The starting design is a 69-residue minibinder modeled against a TIM barrel protein from Streptomyces, possibly a single domain of it.

Target sequence: DSRLDDALGLLADLGYDGVGLTLDHMHLDPLAPDLAARTARVARRLGEVGLGVTVETGGRYVLDPHRKHGPSLLDPDPEDRAARVRLLLRAVRIAAELGAHALHCFSGVLPAGTSPDEGWQRLAGALAPVAEAAEAARVPLAVEPEPGHLLATLSDFHHLRGLLGAPPPAVLGLTLD

Starting binder: DDDDDDLRVILFFDDGPDGPSVRGYVYRRRPAGLTLIDAGTIDPRLARRLADLYDDDPELAARLRAAAR

Co-folded model of the target and the binder:
């Protein structure tokens, strides 16, 4: 998309060192049939203009036109959780090709009627394969604590690290905003 | 100082044999993009300033100060 190419050039001309790239319809659509070609074009352009990139997975309505951020990694239905995992696995591949400084993700909000312990088991189970893929692809995976989410604090982040292994995955990091 | 208030920070905490360290990226967030302030092993002075900025989370602030030694 030449509009994105021009915007990246402008950012570099203005002296910026990087850009946050949201995976959604408006920026880089992770469900586009020509995703590989689009990703390669963005990677080439970032290199040409000398911009770093972070990849954002908080796009709205990406998996479901009626659910702003759903399904999440914490949803009760395992097939819904798997859909989010598949999206994150696509995001790992995109981030790897872009040479991203990090792939950002959120835990999601604990569903009504779900205990925190169950929420943590769902989160760890869903993120384990994502962290494995990120490690294999050398993609830094950064979790962002968000008020109101299951993972809201640094203590929550370290809890997640412990659930994912001893030692925790080296690629697992923390985003602060 | 609004420079410190408009940051995007990505941190990886290592607990290696030489003690804690912090690696990552510190960006200034602007309306259109990001300006890189630090990358790699985070400068200890910056880590201490980040600890002061995030002092309403004492566990985070303590970890940043420990890693900045």
């Amino acid at each position: 998309d030449s509009r994105l190419d021009d915007a990246l050039g402008l950012l570099a001309d203005l002296g910026y060192d990087g850009v946050g790239l949201t995976l959604d319809h408006m920026h880089l659509d992770p469900l586009a049939p020509d995703l590989a070609a689009r990703t390669a074009r963005v990677a080439r352009r970032l290199g040409e203009v000398g911009l770093g990139v972070t990849v954002e997975t908080g796009g709205r309505y990406v998996l479901d036109p009626h659910r702003k951020h759903g399904p999440s990694l914490l949803d009760p239905d395992p097939e819904d959780r798997a859909a989010r995992v598949r999206l994150l696995l696509r995001a790992v591949r995109i981030a790897a090709e872009l040479g991203a400084h990090a792939l950002h993700c959120f835990s999601g909000v604990l569903p009504a009627g779900t205990s925190p312990d169950e929420g943590w088991q769902r989160l760890a189970g869903a993120l384990a394969p994502v962290a494995e893929a990120a490690e294999a692809a050398r993609v830094p995976l950064a979790v962002e604590p968000e008020p109101g989410h299951l993972l809201a604090t640094l203590s929550d982040f370290h809890h997640l690290r412990g659930l994912l292994g001893a030692p925790p995955p080296a690629v697992l990091g923390l985003t602060l905003d | 100082d609004d420079d410190d208030d408009d940051l995007r920070v990505i941190l990886f905490f290592d607990d290696g044999p030489d003690g804690p360290s912090v690696r990552g990226y510190v960006y200034r967030r602007r309306p259109a993009g990001l300006t890189l302030i630090d990358a790699g092993t985070i400068d200890p002075r910056l880590a201490r300033r980040l600890a002061d900025l995030y002092d309403d989370d004492p566990e985070l602030a303590a970890r940043l100060r420990a890693a900045a030694r």

The binder's first strand pairs with a target strand, V9 and L11 making backbone hydrogen bonds to target L176 and L174. Along it, binder R8 forms salt bridges with target E56, E144 and D177, while binder I10, F12 and F13 supply nonpolar packing. From the third strand, Y27 reaches target H101 and binder R29 pairs with target D177. On the fourth, L34 bonds backbone to backbone with target D17 and G18. All structures here are computed, so every effect on binding is a prediction, not a measurement.

Each step alters the parent, meaning the best design so far. The first is F13L, at a first-strand residue that rests against target L174. Predicted binding is about the same, and the parent stays. The leucine contacts target R161 instead, including through a backbone hydrogen bond, so one interaction may compensate for another.

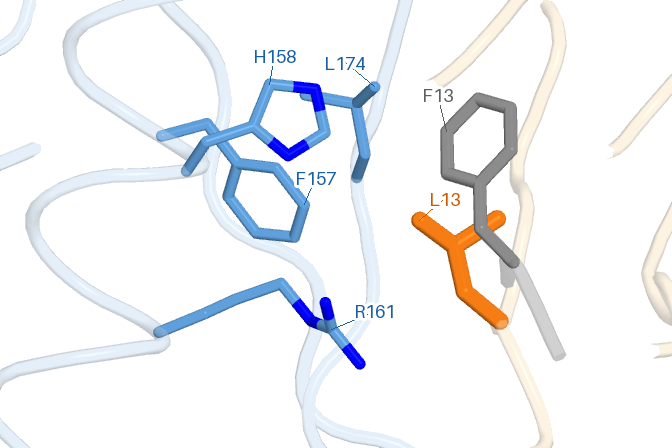
F13L near target R161 and L174, with the old side chain gray, the new one orange and target residues blue. Dashes in these pictures mark polar contacts in a single prediction; some don't hold up in repeat predictions, and the text doesn't count them.

R8Q replaces the arginine that bridges the target's acidic cluster and hydrogen-bonds to target H104. The calculation shows no clear preference, so R8 remains. Glutamine only grazes the site, while binder Y54 and D57 pick up target L154 and S155. The salt bridges may be worth little overall, perhaps because stripping water from charged groups is costly.

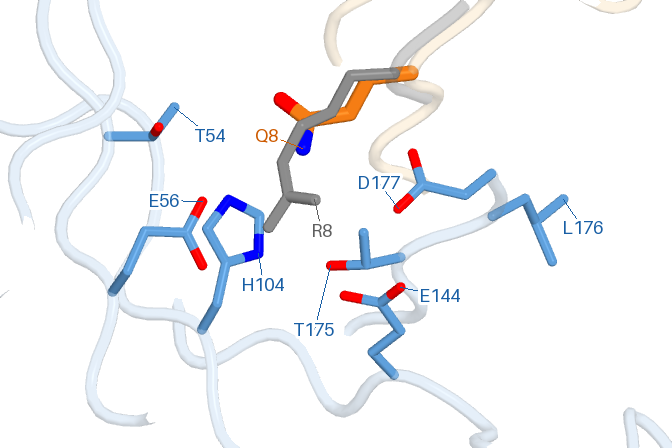
R8Q among target E56, H104, E144 and D177.

The next step combines R8K, at the same acidic site, with G33A, at a fourth-strand glycine that skims target L11, Y16 and G18. The pair is predicted to impair binding and is dropped. Lysine holds target E56 and H104 but loses E144 and D177, and A33 takes over target Y16 from binder A32. Either substitution could be responsible.

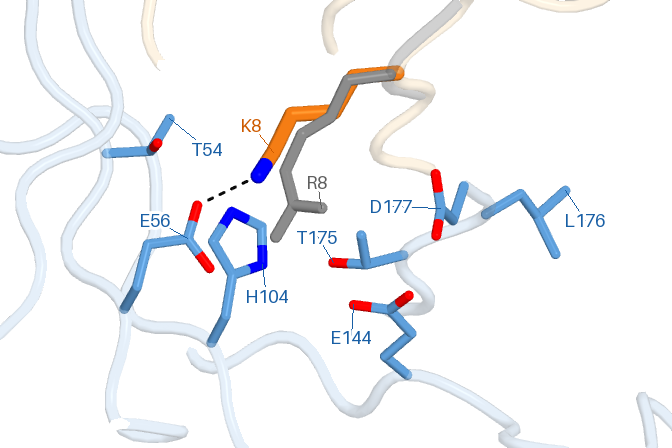
R8K beside target E56, H104, E144 and D177.

P44R and A67V change residues in the binder's first and second helices, neither in lasting contact with the target. Expected binding is essentially unchanged, and neither is kept. The new side chains also stay off the interface, which probably explains the indifference.

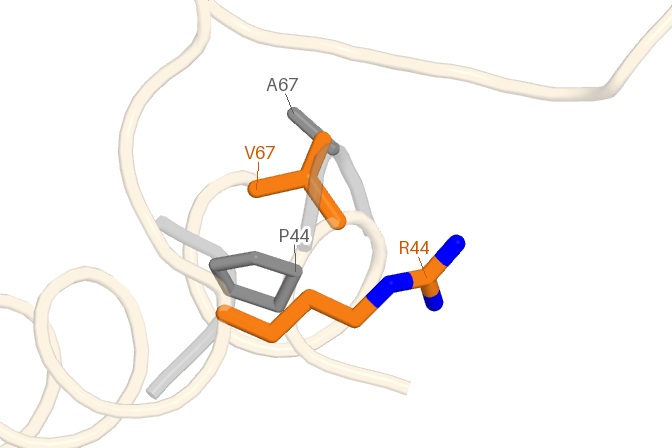
P44R and A67V, with no target residue near enough to draw.

V9I enlarges a first-strand residue whose backbone pairs with target L176. The result is a comparable predicted binder, so valine stays. Isoleucine preserves the pairing and adds packing against the same leucine, apparently too little to matter.

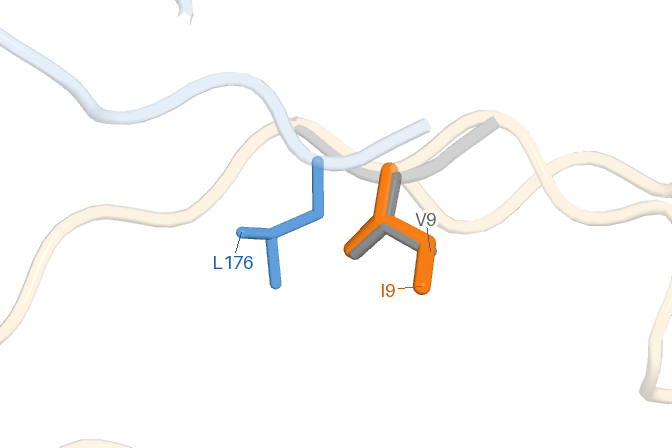
V9I next to target L176.

L11K and L34I alter both regions of strand pairing. Binder L11 bonds to target L174, while binder L34 bonds to target D17 and G18 and lies against G18 and V19. The combination is strongly disfavored by the calculation and is discarded. The variant cannot be placed reliably on the target, leaving no contacts to interpret. A charge beside the target's leucines is a plausible cause, though L34I may contribute.

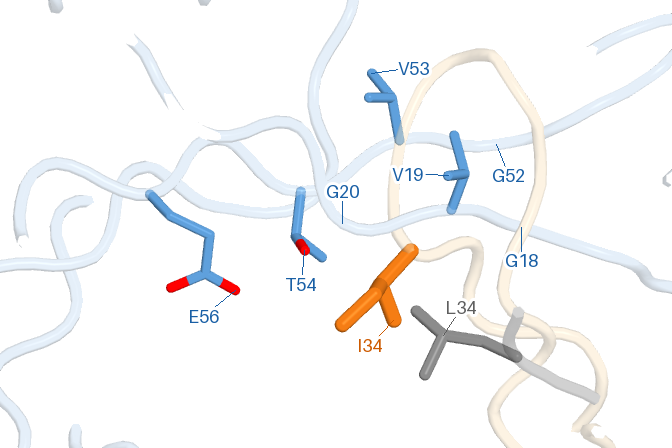
L34I overlaid on the parent's pose, near target G18, V19 and G20.

R30I replaces a third-strand arginine that leans on target Y16. It is expected to hurt binding, and R30 is retained. Isoleucine still meets the tyrosine, but binder L34 loses its backbone bonds to target D17 and G18. The cost may therefore come from disturbing the neighboring strand.

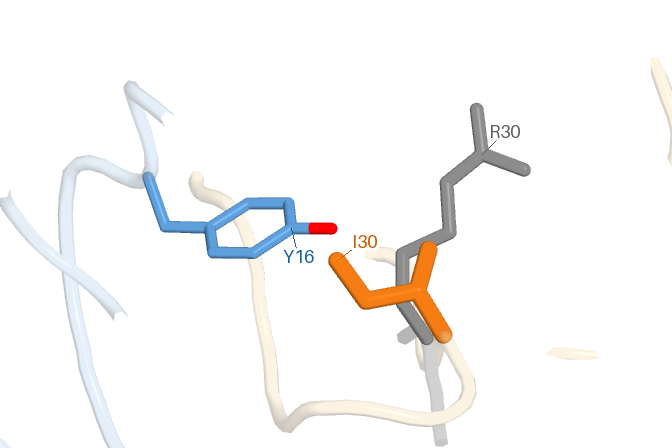
R30I beside target Y16.

F12Y adds a hydroxyl to the first-strand ring lying against target P140, V171, L172 and G173, and A32M lengthens a loop residue touching target Y16. Predicted binding hardly moves, so neither is adopted. Tyrosine keeps the same partners, and methionine reaches target L11 and L14 as well as Y16. Both sites seem to have spare room, with no evident reward for filling it this way.

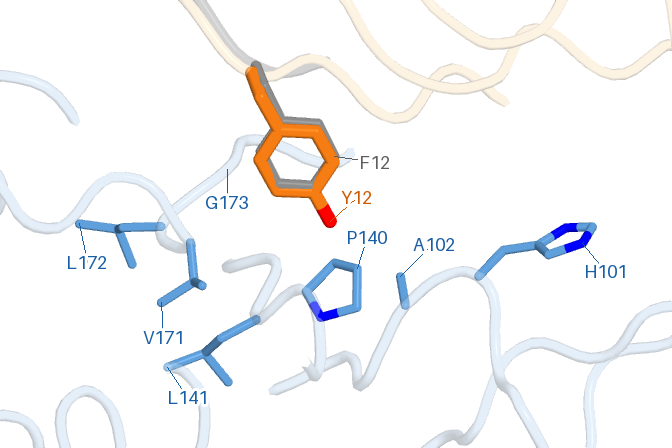
F12Y against target P140, V171, L172 and G173.

L11R changes only the leucine whose backbone pairs with target L174. This is a far poorer predicted binder and is set aside. No dependable binding arrangement emerges. Arginine could make the same backbone bond, so the likely trouble is its long, charged side chain near target L174 and L176, consistent with the earlier lysine variant.

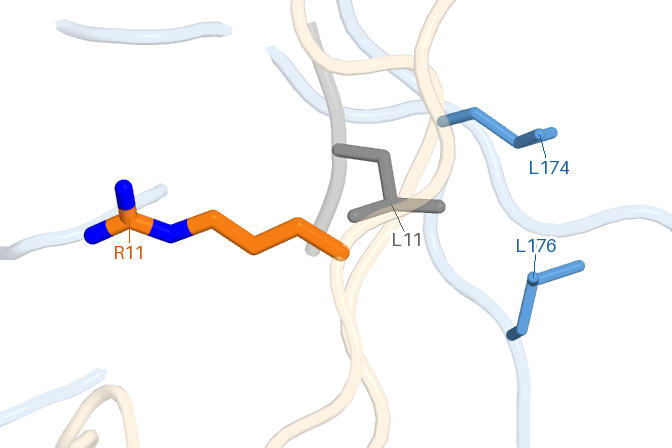
L11R superimposed on the parent's pose, with target L174 and L176.

Y27K exchanges the third-strand tyrosine that hydrogen-bonds to target H101. It is predicted to impair binding severely, so the parent stands. Again the model cannot settle how the partners fit. A flexible lysine may fail to replace a ring that holds its hydroxyl in position, but there are no contacts to confirm this.

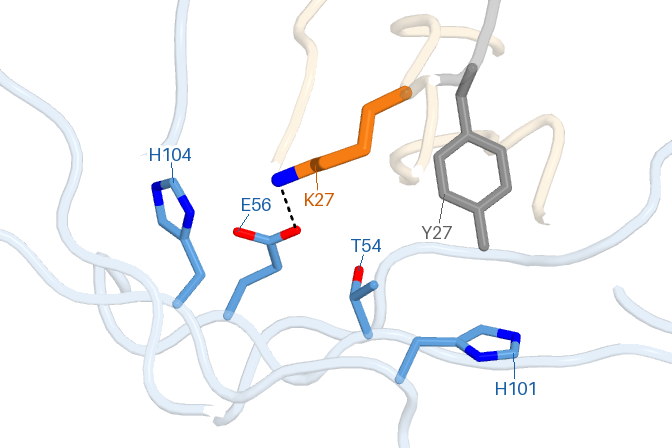
Y27K near target T54, E56, H101 and H104.

R8F puts an aromatic ring in place of the arginine that bonds to target E56, E144, D177 and H104. It is predicted to improve binding, and this variant becomes the parent. Phenylalanine gives up the salt bridges and lies against target H104, T175 and D177. Although the surroundings are acidic, a rigid ring may cover this surface without the cost of burying a charge. That would also fit glutamine, which shed the charge but offered little packing.

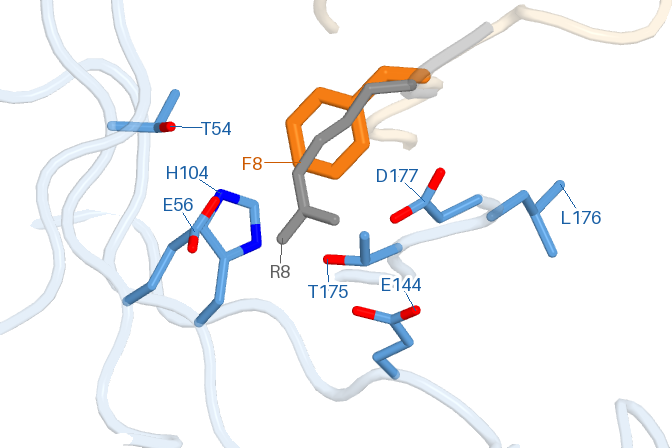
R8F among target E56, H104, T175 and D177.

With F8 in place, the next step pairs R29Y with E59D. Binder R29 now bridges target E56 and D177, and E59, in the second helix, touches target H158. The pair is disfavored by the calculation and is not kept. Y29 has no lasting partner, while D59 shifts to target L154. The lost salt bridges are a likely cause, though the shorter acid may share the blame.

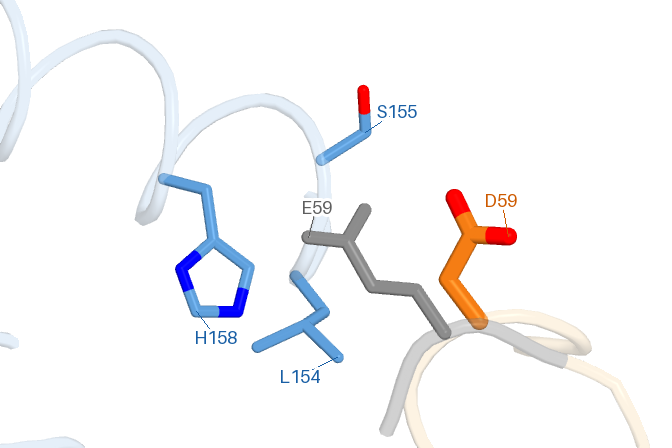
E59D near target L154, S155 and H158.

L11Y enlarges the leucine paired with target L174, and R63L replaces a second-helix arginine with no stable target contact in this parent. Together they are expected to hurt binding greatly, and both are dropped. Y11 keeps the backbone bond and packs against target L174 and L176, while L63 meets target L154. These added contacts do not explain the loss. Every variant at binder position 11 has fared badly, which hints at a specific need for leucine, but R63L cannot be ruled out.

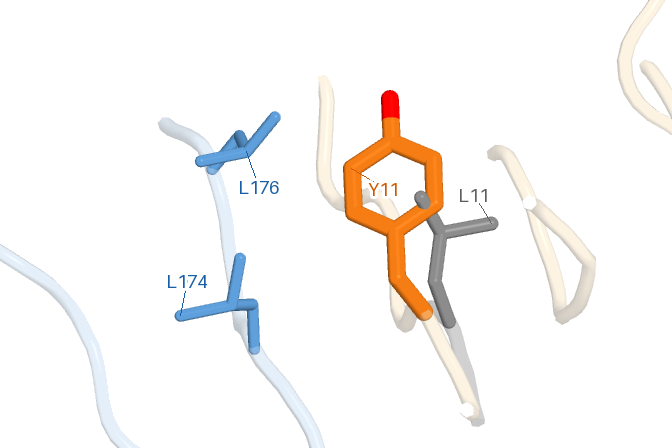
L11Y beside target L174 and L176.

A39R changes a fourth-strand alanine that sits off the interface, and Y54W changes a loop tyrosine resting on target L176. The result is a better predicted binder, and both substitutions join F8 in the parent. W54 covers target L176 and D177, whereas R39 only brushes target H101. Binder F8, L11 and F12 also gain contacts with target T54, L176 and P169, respectively. The broader ring may help seat the first strand, although neither substitution is tested alone.

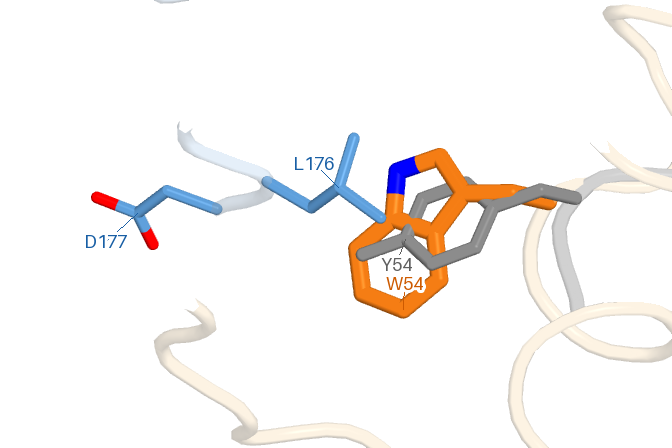
Y54W by target L176 and D177, with the earlier binder overlaid on the new pose.

F8H and I10T alter neighbors on one face of the first strand. F8 lies against target T54, H104, T175 and D177, and I10 against target A102 and H104. The pair is predicted to impair binding sharply and is rejected. Histidine retains only H104, threonine makes glancing contacts, and binder L11 and F12 lose some packing too. Smaller, more polar side chains probably leave this patch poorly covered, though their separate effects are unknown.

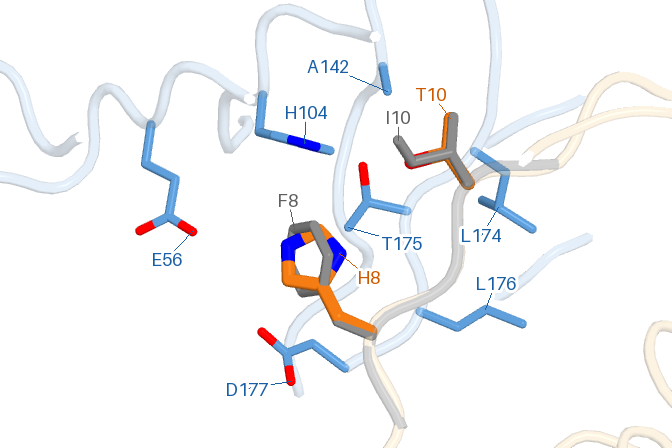
F8H and I10T near target H104, A142, T175 and D177.

F13W enlarges a ring that now contacts target L154, F157 and L174, while R29Y again replaces the arginine bridging target E56 and D177. The calculation strongly disfavors this variant, so the parent stays. W13 trades target L154 for H158, Y29 again finds no steady partner, and binder F8, L11 and F12 lose their recently gained contacts. Missing salt bridges and a bulkier ring could each unsettle the first strand.

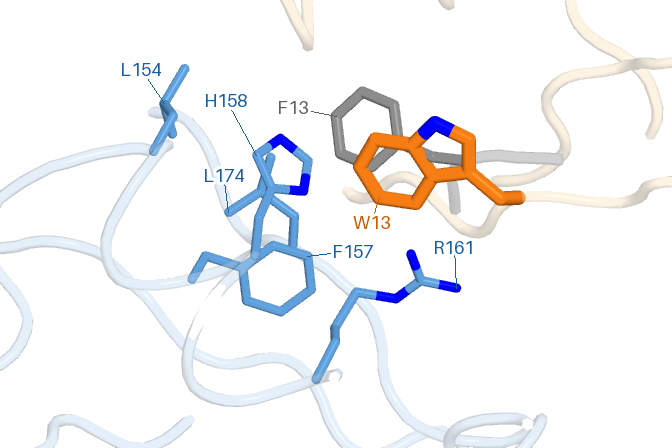
F13W among target L154, F157, H158 and L174.

R29S shortens the same bridging arginine, and L34S shortens the leucine that pairs with target D17 and G18 and covers G18 and V19. This is a much poorer predicted binder, and neither serine is carried forward. S29 loses touch with the target. S34 keeps the backbone pairing and adds a hydrogen bond to target G18, but the leucine's packing is gone. An extra hydrogen bond apparently cannot offset the combined loss of salt bridges and nonpolar contact.

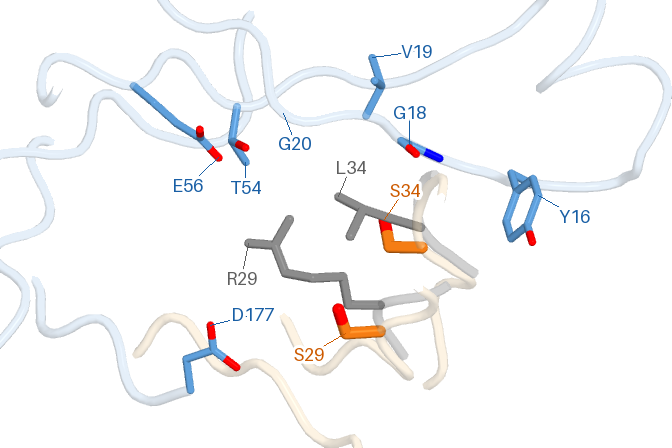
L34S and R29S with target G18, V19, E56 and D177.

F8Y adds a hydroxyl to the ring on target T54, H104, T175 and D177, and A32G removes the loop methyl group touching target Y16. The pair is expected to hurt binding substantially and is discarded. Y8 and binder I10 both lose target H104, and G32 only skims target L11 and V19. The hydroxyl may displace the ring, or glycine may loosen the loop, and this step cannot tell the two apart.

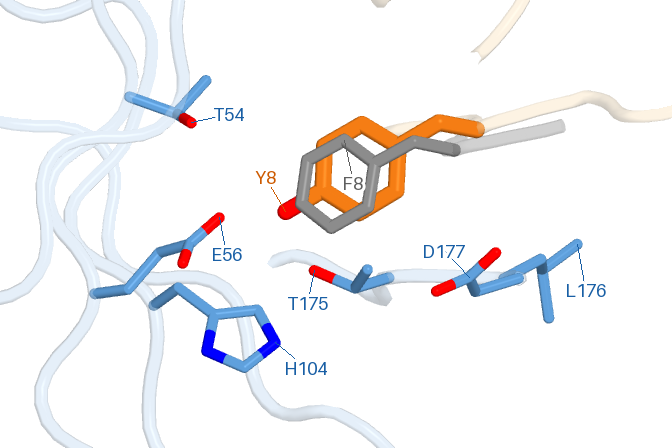
F8Y among target T54, H104, T175 and D177.

The best design carries R8F, A39R and Y54W. It is a far better predicted binder than the starting design, and its interface is modeled with confidence.

Final binder: DDDDDDLFVILFFDDGPDGPSVRGYVYRRRPAGLTLIDRGTIDPRLARRLADLWDDDPELAARLRAAAR

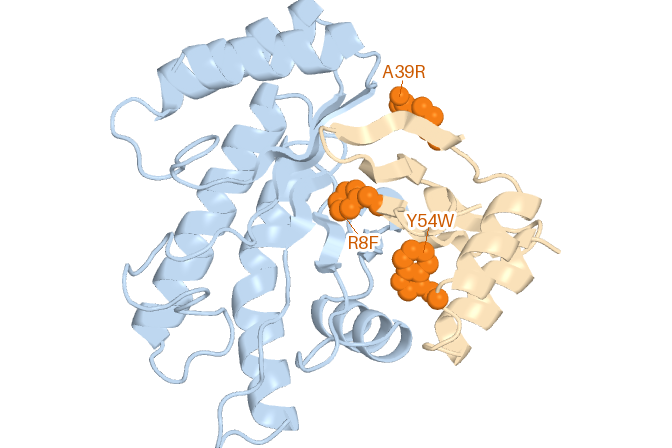
The final complex, with the target pale blue, the binder pale orange and the side chains of F8, R39 and W54 as orange spheres.

Against this target, the predictions favor a binder that pairs with two strands, through V9 and L11 to target L176 and L174, and through L34 to target D17 and G18. Around those backbone bonds they favor nonpolar packing: phenylalanine at binder position 8 and isoleucine at 10 over target H104, leucines at 11 and 34, an aromatic ring at 12, and phenylalanine or leucine at 13. Tryptophan at 54, over target L176 and D177, is favored in combination with R39. On the binder's third strand, the predictions support keeping Y27 for target H101, R29 for target E56 and D177, and R30 beside target Y16.

The clearest things to avoid are a positive charge at binder position 11, lysine at 27 and isoleucine at 30. Polar rings at 8, loss of R29 and small polar residues at 10 or 34 are also disfavored, though only ever seen alongside another substitution. Extra contacts alone do not ensure better predicted binding, and even an acidic patch can favor a well-fitted nonpolar ring over an opposite charge.